# Designing a minibinder against an N-acetyltransferase

The target is an N-acetyltransferase: MKTEPHSGASHSSTQSCSSADALQLRTFRPGDETAFRELNVAWITRHFRLEEADLQILGDPRTHILDRGGEICIAQIEGRIVGCCALLPIASGEFEVGKMAVAEEMRGRGIGRRMLLFTIAHARKIGAHRLYLESSSRLPSALHIYEAAGFRHLSPAQRKPSKYDRADVFMELLLTPSADTPVWPVDRYK

The starting design is a 65-residue minibinder: NLENEDEEFKEFMKQLEEAREEFIEFLKNSGVSEEEFKELLKEFDEEQQEKLDEFLDKMDFDPGI

This is the structural model for those sequences.
Amino acid sequence: MKTEPHSGASHSSTQSCSSADALQLRTFRPGDETAFRELNVAWITRHFRLEEADLQILGDPRTHILDRGGEICIAQIEGRIVGCCALLPIASGEFEVGKMAVAEEMRGRGIGRRMLLFTIAHARKIGAHRLYLESSSRLPSALHIYEAAGFRHLSPAQRKPSKYDRADVFMELLLTPSADTPVWPVDRYK
Amino acid sequence: NLENEDEEFKEFMKQLEEAREEFIEFLKNSGVSEEEFKELLKEFDEEQQEKLDEFLDKMDFDPGI
Repeated sequence: MKTEPHSGASHSSTQSCSSADALQLRTFRPGDETAFRELNVAWITRHFRLEEADLQILGDPRTHILDRGGEICIAQIEGRIVGCCALLPIASGEFEVGKMAVAEEMRGRGIGRRMLLFTIAHARKIGAHRLYLESSSRLPSALHIYEAAGFRHLSPAQRKPSKYDRADVFMELLLTPSADTPVWPVDRYK
Repeated sequence: NLENEDEEFKEFMKQLEEAREEFIEFLKNSGVSEEEFKELLKEFDEEQQEKLDEFLDKMDFDPGI
């Protein structure tokens, strides 16, 4: 209801100039492969190095994500892809959120957070009860975004070996049917 | 840079928590009914959530996933 950026709450800019502010969120289409790969290679090589799992997934997202029942969410502005985020199946009703990227020139504009929230909403729609992610303590701004979206850190006993050497943060989000609003994240304060 | 943003976020969250504690103390001392307390705190939390959302939208977000 009020969770969508433009529903009723748009404060009714009745102006028709929505194209500059019109971030479109959609699912993957044929032809999006190059943008998906390039967007992810950019941040991975900026901070880390490409690892074997990156090469497999980014080299063939159809086989490794889509054909296995996953999804790739795409953000675009005026037909230009500016961000992406994937749901990779890991078990019945469980998905890994990964391969999230925002075009470098578009960062700091809320696109990453909007894509994350869209991806979570889509996961609920397709019946997911658990989301999982692996991240790095070298990127604390990203961790704050995941924490604010309701992801919780896994205890050491809950962790599994990662396919990425770079990963040292492991989080999960337990989804409830029809949950409306994230709780206030005050208990995240340290 | 990344270290500065992390410190800014932590300070921002501390300020939000302190403001909430102060508001709760104010309400306790104001003699409002239990119903009014719940309503006012809910409105306060919604306003603070808007501030948090605005802060998060401005963070430089390079995923590590």

Every structure and outcome here is a computational prediction, untested in the lab.

## The helices and the start of the tail

What does K10R+M13K+L52F+L56I do to the binder's helices? K10 has no steady contact, M13 rests on target Y189, L52 grazes target W184 and P185, and L56 sits against target R113, I145 and A148. Predicted binding is about the same, so the start remains the working design. F52 reaches target A148 and W184, while I56 loses A148 and K13 loses Y189. Gains and losses may simply cancel.

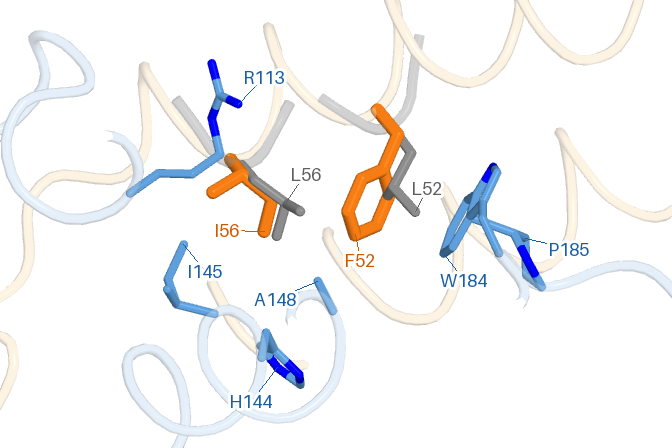
L56I and L52F near target R113, I145, A148 and W184, with old side chains in gray, new ones in orange and target residues in blue. The close-ups each come from a single predicted structure, whose polar contacts are dashed; a bond that most other predictions lack is treated as absent in the text.

How does L2Y+D6A fare in the first helix? L2 brushes target R138, L139 and P140, and D6 lies against target P140 and hydrogen-bonds to H144. The design is a poorer predicted binder, with no reliable pose. Alanine cannot make that side-chain hydrogen bond, which may matter, though the tyrosine could also be responsible.

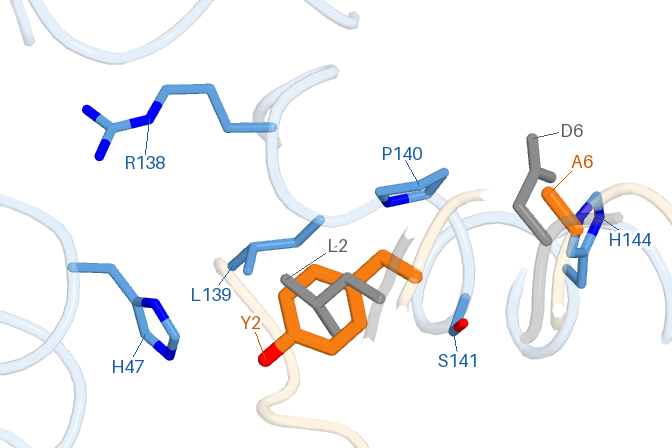
L2Y and D6A beside target L139, P140, S141 and H144.

What about two tyrosines, D57Y+F61Y? D57 forms a salt bridge with target R113 and a backbone hydrogen bond with G110, while F61, in the binder's tail, contacts target G112, A142 and I145. Predicted binding is far weaker, and the binder cannot be placed with confidence. Plausibly, one mutation costs a charge pair and the other pushes a hydroxyl into a nonpolar spot.

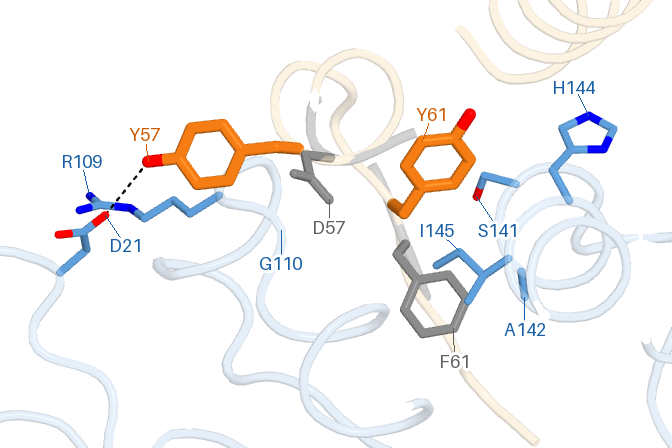
F61Y and D57Y with target R109, G110, A142 and I145.

## The tail and the N-terminus

Where does L16Y+R20I+P63V+G64H lead? L16 leans on target W184, and R20 only skims W184 and V186. In the tail, P63 meets target M100 and A101, and the G64 backbone bonds to target S135. This design is inferior by the score and has no dependable pose. Replacing both proline and glycine changes the shapes the tail can adopt, which is one possible cause.

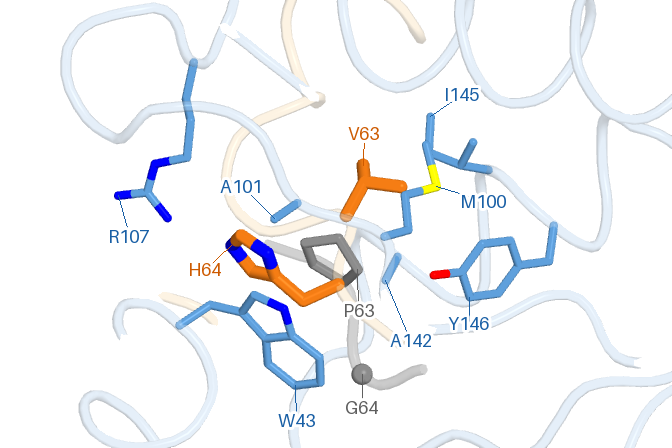
G64H and P63V, overlaid on the earlier pose, near target W43, M100, A101 and Y146.

What happens with L52V+D62I? L52 hardly reaches the target, but D62 lies against target W43, pairs with R46 and R107 and hydrogen-bonds to H47. Predicted binding is essentially unchanged, and the working design stays. V52 makes no steady contact, and I62 rests on target H47, R107 and L139. Nonpolar contact seems able to stand in for the salt bridges here.

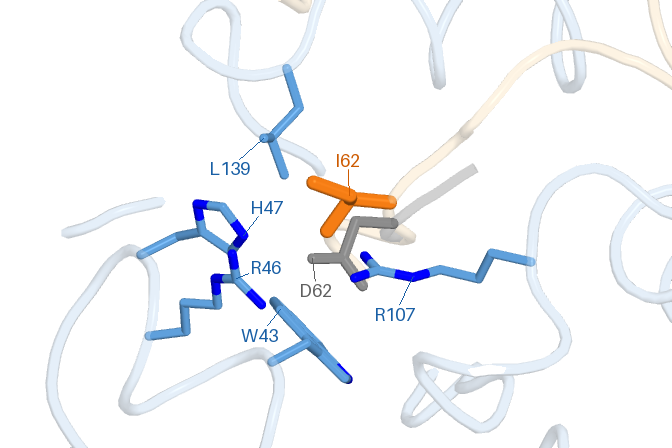
D62I among target W43, R46, H47, R107 and L139.

How does L2F+L52Y+F61L+D62R compare? The two leucines touch the target only lightly, F61 sits on target G112, A142 and I145, and D62 pairs with target R46 and R107. The result is a poorer predicted binder without a trustworthy pose. Arginine at 62 would face two like charges, and leucine at 61 offers less surface than the ring, so either could contribute.

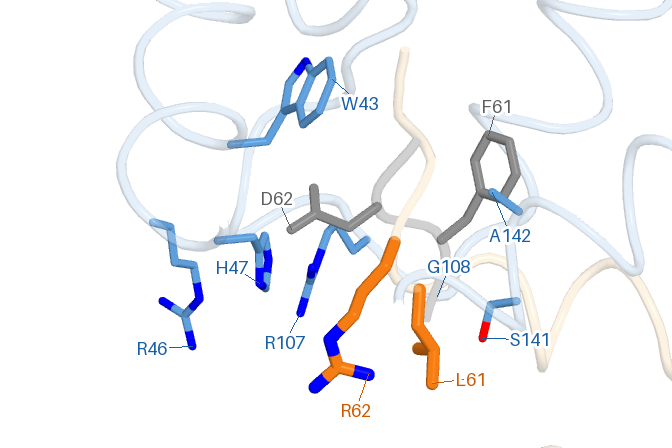
D62R and F61L near target R46, H47, R107 and A142.

What comes of L2D+P63F, at opposite ends of the chain? L2 skirts target R138 to P140, and P63 touches target M100 and A101. Predicted binding is stronger, and this becomes the working design. D2 hydrogen-bonds to target S141, while F63 settles among target M100, V102, G112, I145 and Y146. Aspartate suits a serine partner and phenylalanine suits a largely hydrophobic pocket, so both may help.

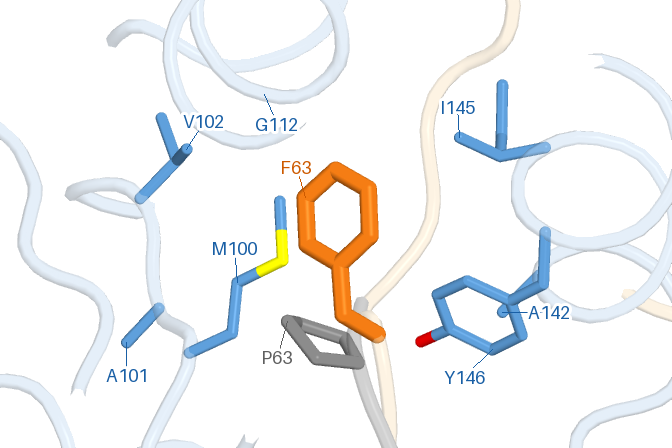
P63F amid target M100, V102, G112, I145 and Y146.

What is the effect of D2R+D6N+D60L+F61K? D2 and D6 bond to target S141, D6 also bonds to H144, D60 pairs with target R107, and F61 contacts target S141, A142 and I145. The design is far inferior by the score, and no confident pose emerges. It removes three acids and puts a charge on a hydrophobic patch, any of which might be costly.

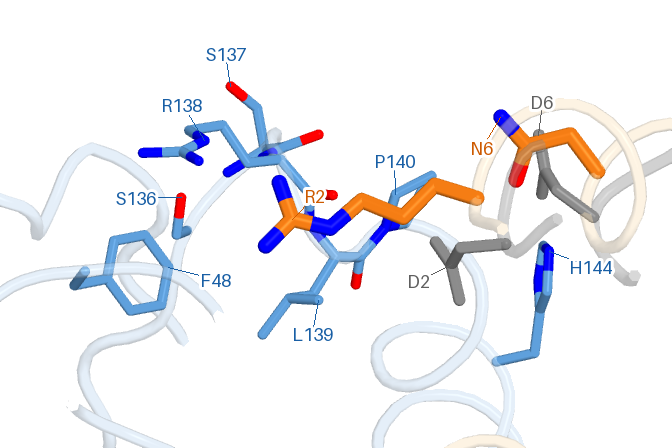
D2R and D6N, overlaid on the earlier pose, near target R138, L139, P140 and H144.

And D6V+R20Y+F63Y+G64I? D6 bonds to target S141 and H144, R20 now rests on target W184, F63 fills the pocket by target M100 and Y146, and G64 bonds to target S135. Predicted binding is weaker. The pose shifts: Y63 moves to target W43 and H47, I64 takes up the space by M100 and Y146, and Y20 meets target Y189. V6 still touches target P140 and H144 but loses the hydrogen bonds, which may be part of the cost.

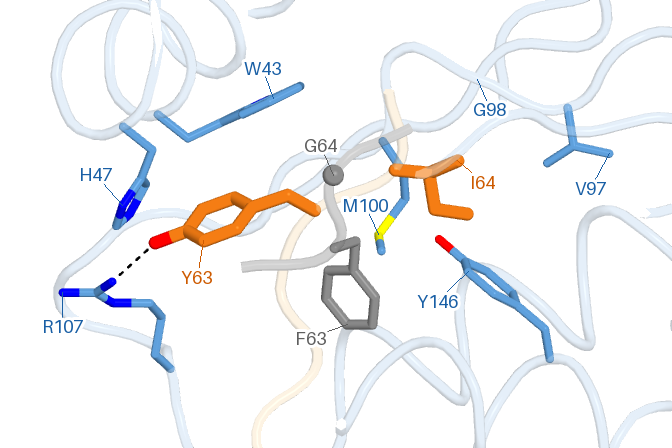
F63Y and G64I with target W43, H47, M100 and Y146.

How does the tail respond to M59L+I65F? M59 touches target S141, while I65 lies among target V97, G98, M100, L133, S135 and Y146. This is a better predicted binder, and both mutations carry forward. L59 adds target I145, and in a shifted pose F65 sits among target W43, F48, E134 to S136, R166 and A167. Aromatic neighbors probably suit the ring, though the leucine may share the credit. The gain comes even as D2 loses its bonds to target S141.

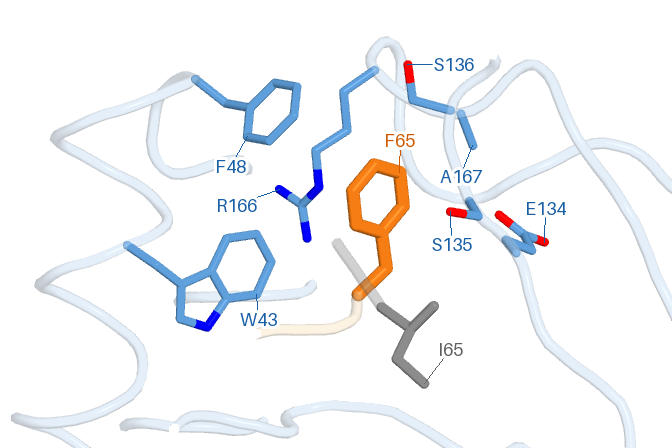
I65F surrounded by target W43, F48, S135, R166 and A167.

## The middle of the tail and the flanking helices

What does E5Q+E17N+L52Y+D62S change? E5 bonds to target S141, E17 has no steady partner, and L52 touches target W184. D62 now contacts target V102, R107 and G108. The design is level by the score and is not kept. Q5 retains the S141 bond, N17 and Y52 engage target W184, and S62 bonds to target V102 and R107. Neither 5 nor 62 appears to need its charge, and extra contact near W184 again brings no net gain.

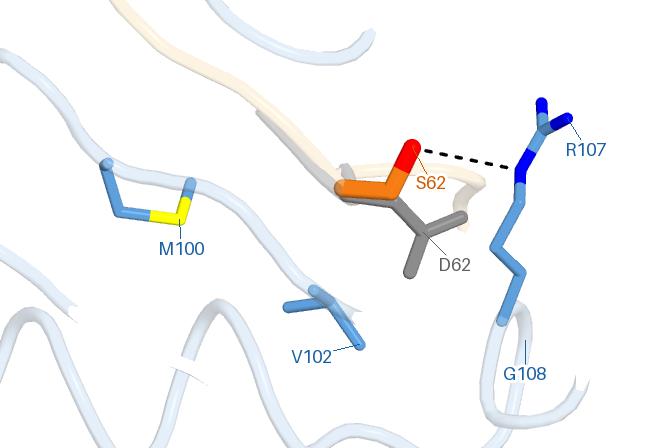
D62S beside target M100, V102, R107 and G108.

What follows from F61G+D62V? F61 is by now nestled among target M100, G112, R113, L116, A142, I145 and Y146, and the D62 backbone bonds to target V102. Predicted binding is much weaker. G61 barely reaches target R107 and S141, and V62 turns to target W43 and H47. Losing the ring likely removes hydrophobic contact and loosens the tail.

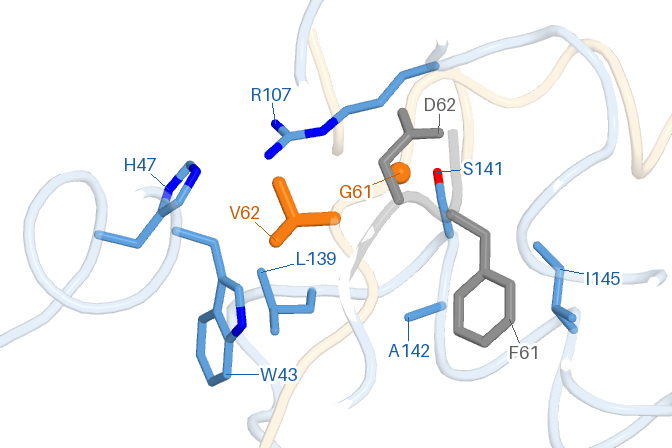
D62V and F61G near target W43, H47, R107, A142 and I145.

How about M13Y+L56Y+L59Q+D62K? M13 now has no steady contact, L56 sits on target R113, I145 and A148, L59 on target S141 and I145, and D62 beside target R107. This is a far poorer predicted binder, lacking any reliable pose. Tyrosine may crowd the site at 56, glutamine makes a hydrophobic contact polar, and lysine could repel R107.

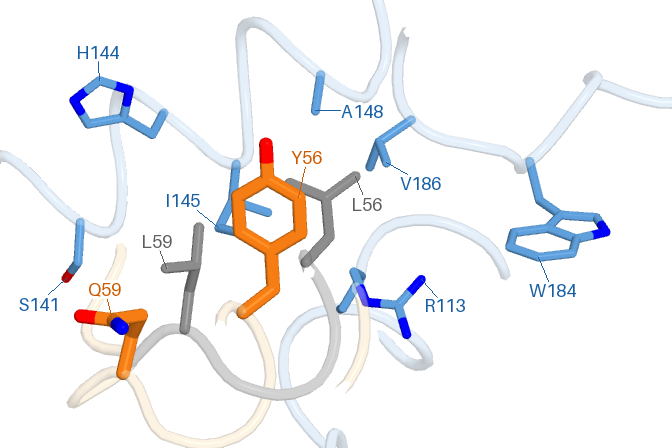
L56Y and L59Q against target R113, S141, I145 and A148.

Where does R20H+Q48A+D60S+D62V land? Binder R20 and Q48 have no steady contacts at this point, D60 grazes target S141 and A142, and D62 touches target V102, R107 and G108. The design is superior by the score and becomes the working design. H20 and A48 stay off the target, and S60 barely meets it. V62 covers target G112 and I145 as F61 moves away from G112, and D2 regains hydrogen bonds to target S141. Valine suits that nonpolar spot, although its effect is not isolated. Its presence here suggests that F61G drove the earlier loss with F61G+D62V.

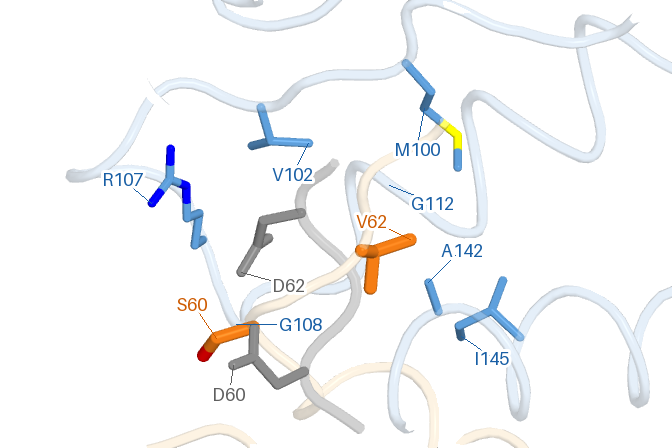
D62V and D60S near target R107, G108, G112 and I145.

## The tail's tip and the second helix

What does K38F+F65W bring? K38 makes no steady contact, whereas F65 is enclosed by target residues including W43, F48, Y164 and R166. Predicted binding is far weaker, and the pose is uncertain. Tryptophan may be too large for that site, though a phenylalanine at 38 might also disturb the binder itself.

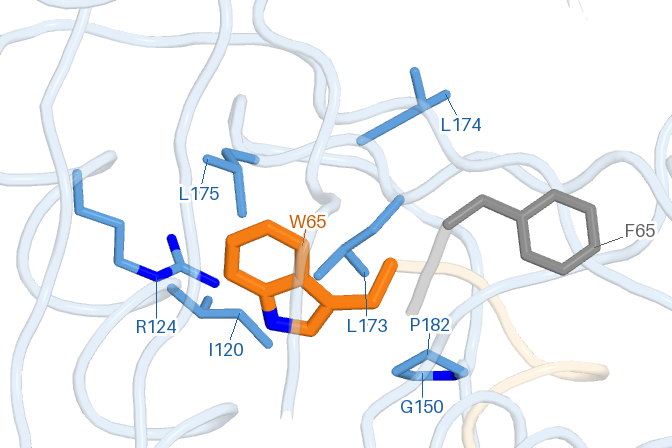
F65W, overlaid on the earlier pose, with target I120, R124, L173 and L175.

What results from D53L+D57E+L59V+G64Y? D53 and D57 both form salt bridges with target R113, L59 touches target S141 and I145, and the G64 backbone bonds to target K99 and M100. The design is far inferior by the score, with no convincing pose. Leucine removes one salt bridge, glutamate may misalign the other, and tyrosine could crowd the backbone pairing.

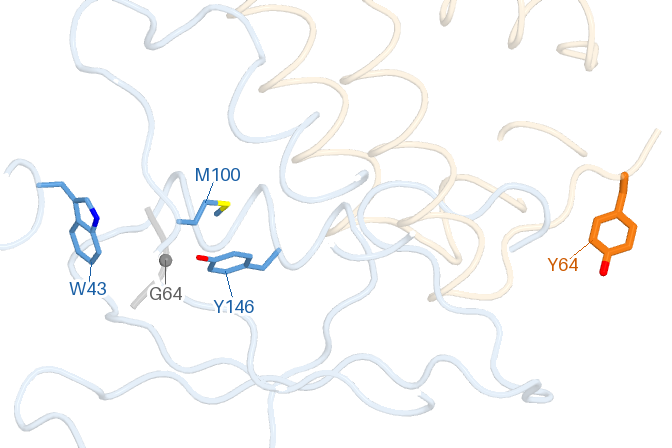
G64Y, overlaid on the earlier pose, near target W43, M100 and Y146.

## The whole interface

The best design combines L2D+P63F, M59L+I65F and R20H+Q48A+D60S+D62V. It is a far better predicted binder than the start, and its modelled interface is confident.

Its sequence is: NDENEDEEFKEFMKQLEEAHEEFIEFLKNSGVSEEEFKELLKEFDEEAQEKLDEFLDKLSFVFGF

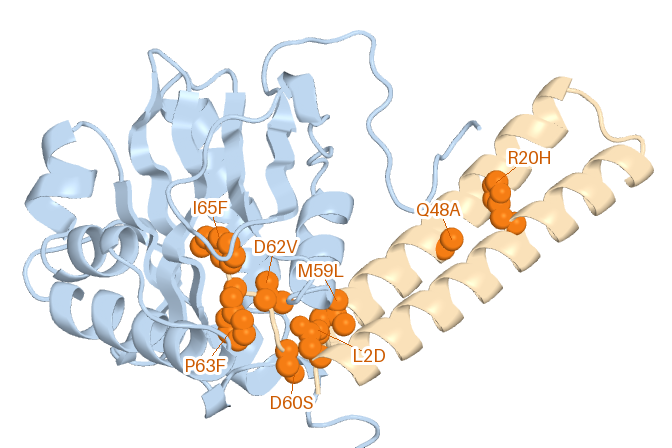
The final complex, with the target in pale blue, the binder in pale orange and side chains that differ from the start as orange spheres.

The predictions favor a hydrophobic tail held by backbone hydrogen bonds. That means phenylalanine at 61, 63 and 65, reaching target H47, W43, L139, F48 and Y164, with leucine at 59 and valine at 62 against target I145. Glycine at 64 lies against the target's K99 and M100 backbone.

On the helices, they favor aspartates at 53 and 57 facing target R113, and leucine at 56 on target I145 and A148. Hydrogen-bonding side chains at 2, 5 and 6 serve target S141 and H144, with F9 also resting on H144. Position 52 accepts varied side chains, and added contact near target W184 shows no clear benefit.

The predictions argue against replacing F61 or D6, putting a positive charge at 62, adding bulk at 64, using tryptophan at 65 or disturbing the acids facing target R113. Each of these appears only alongside other mutations, so they are cautions rather than isolated effects.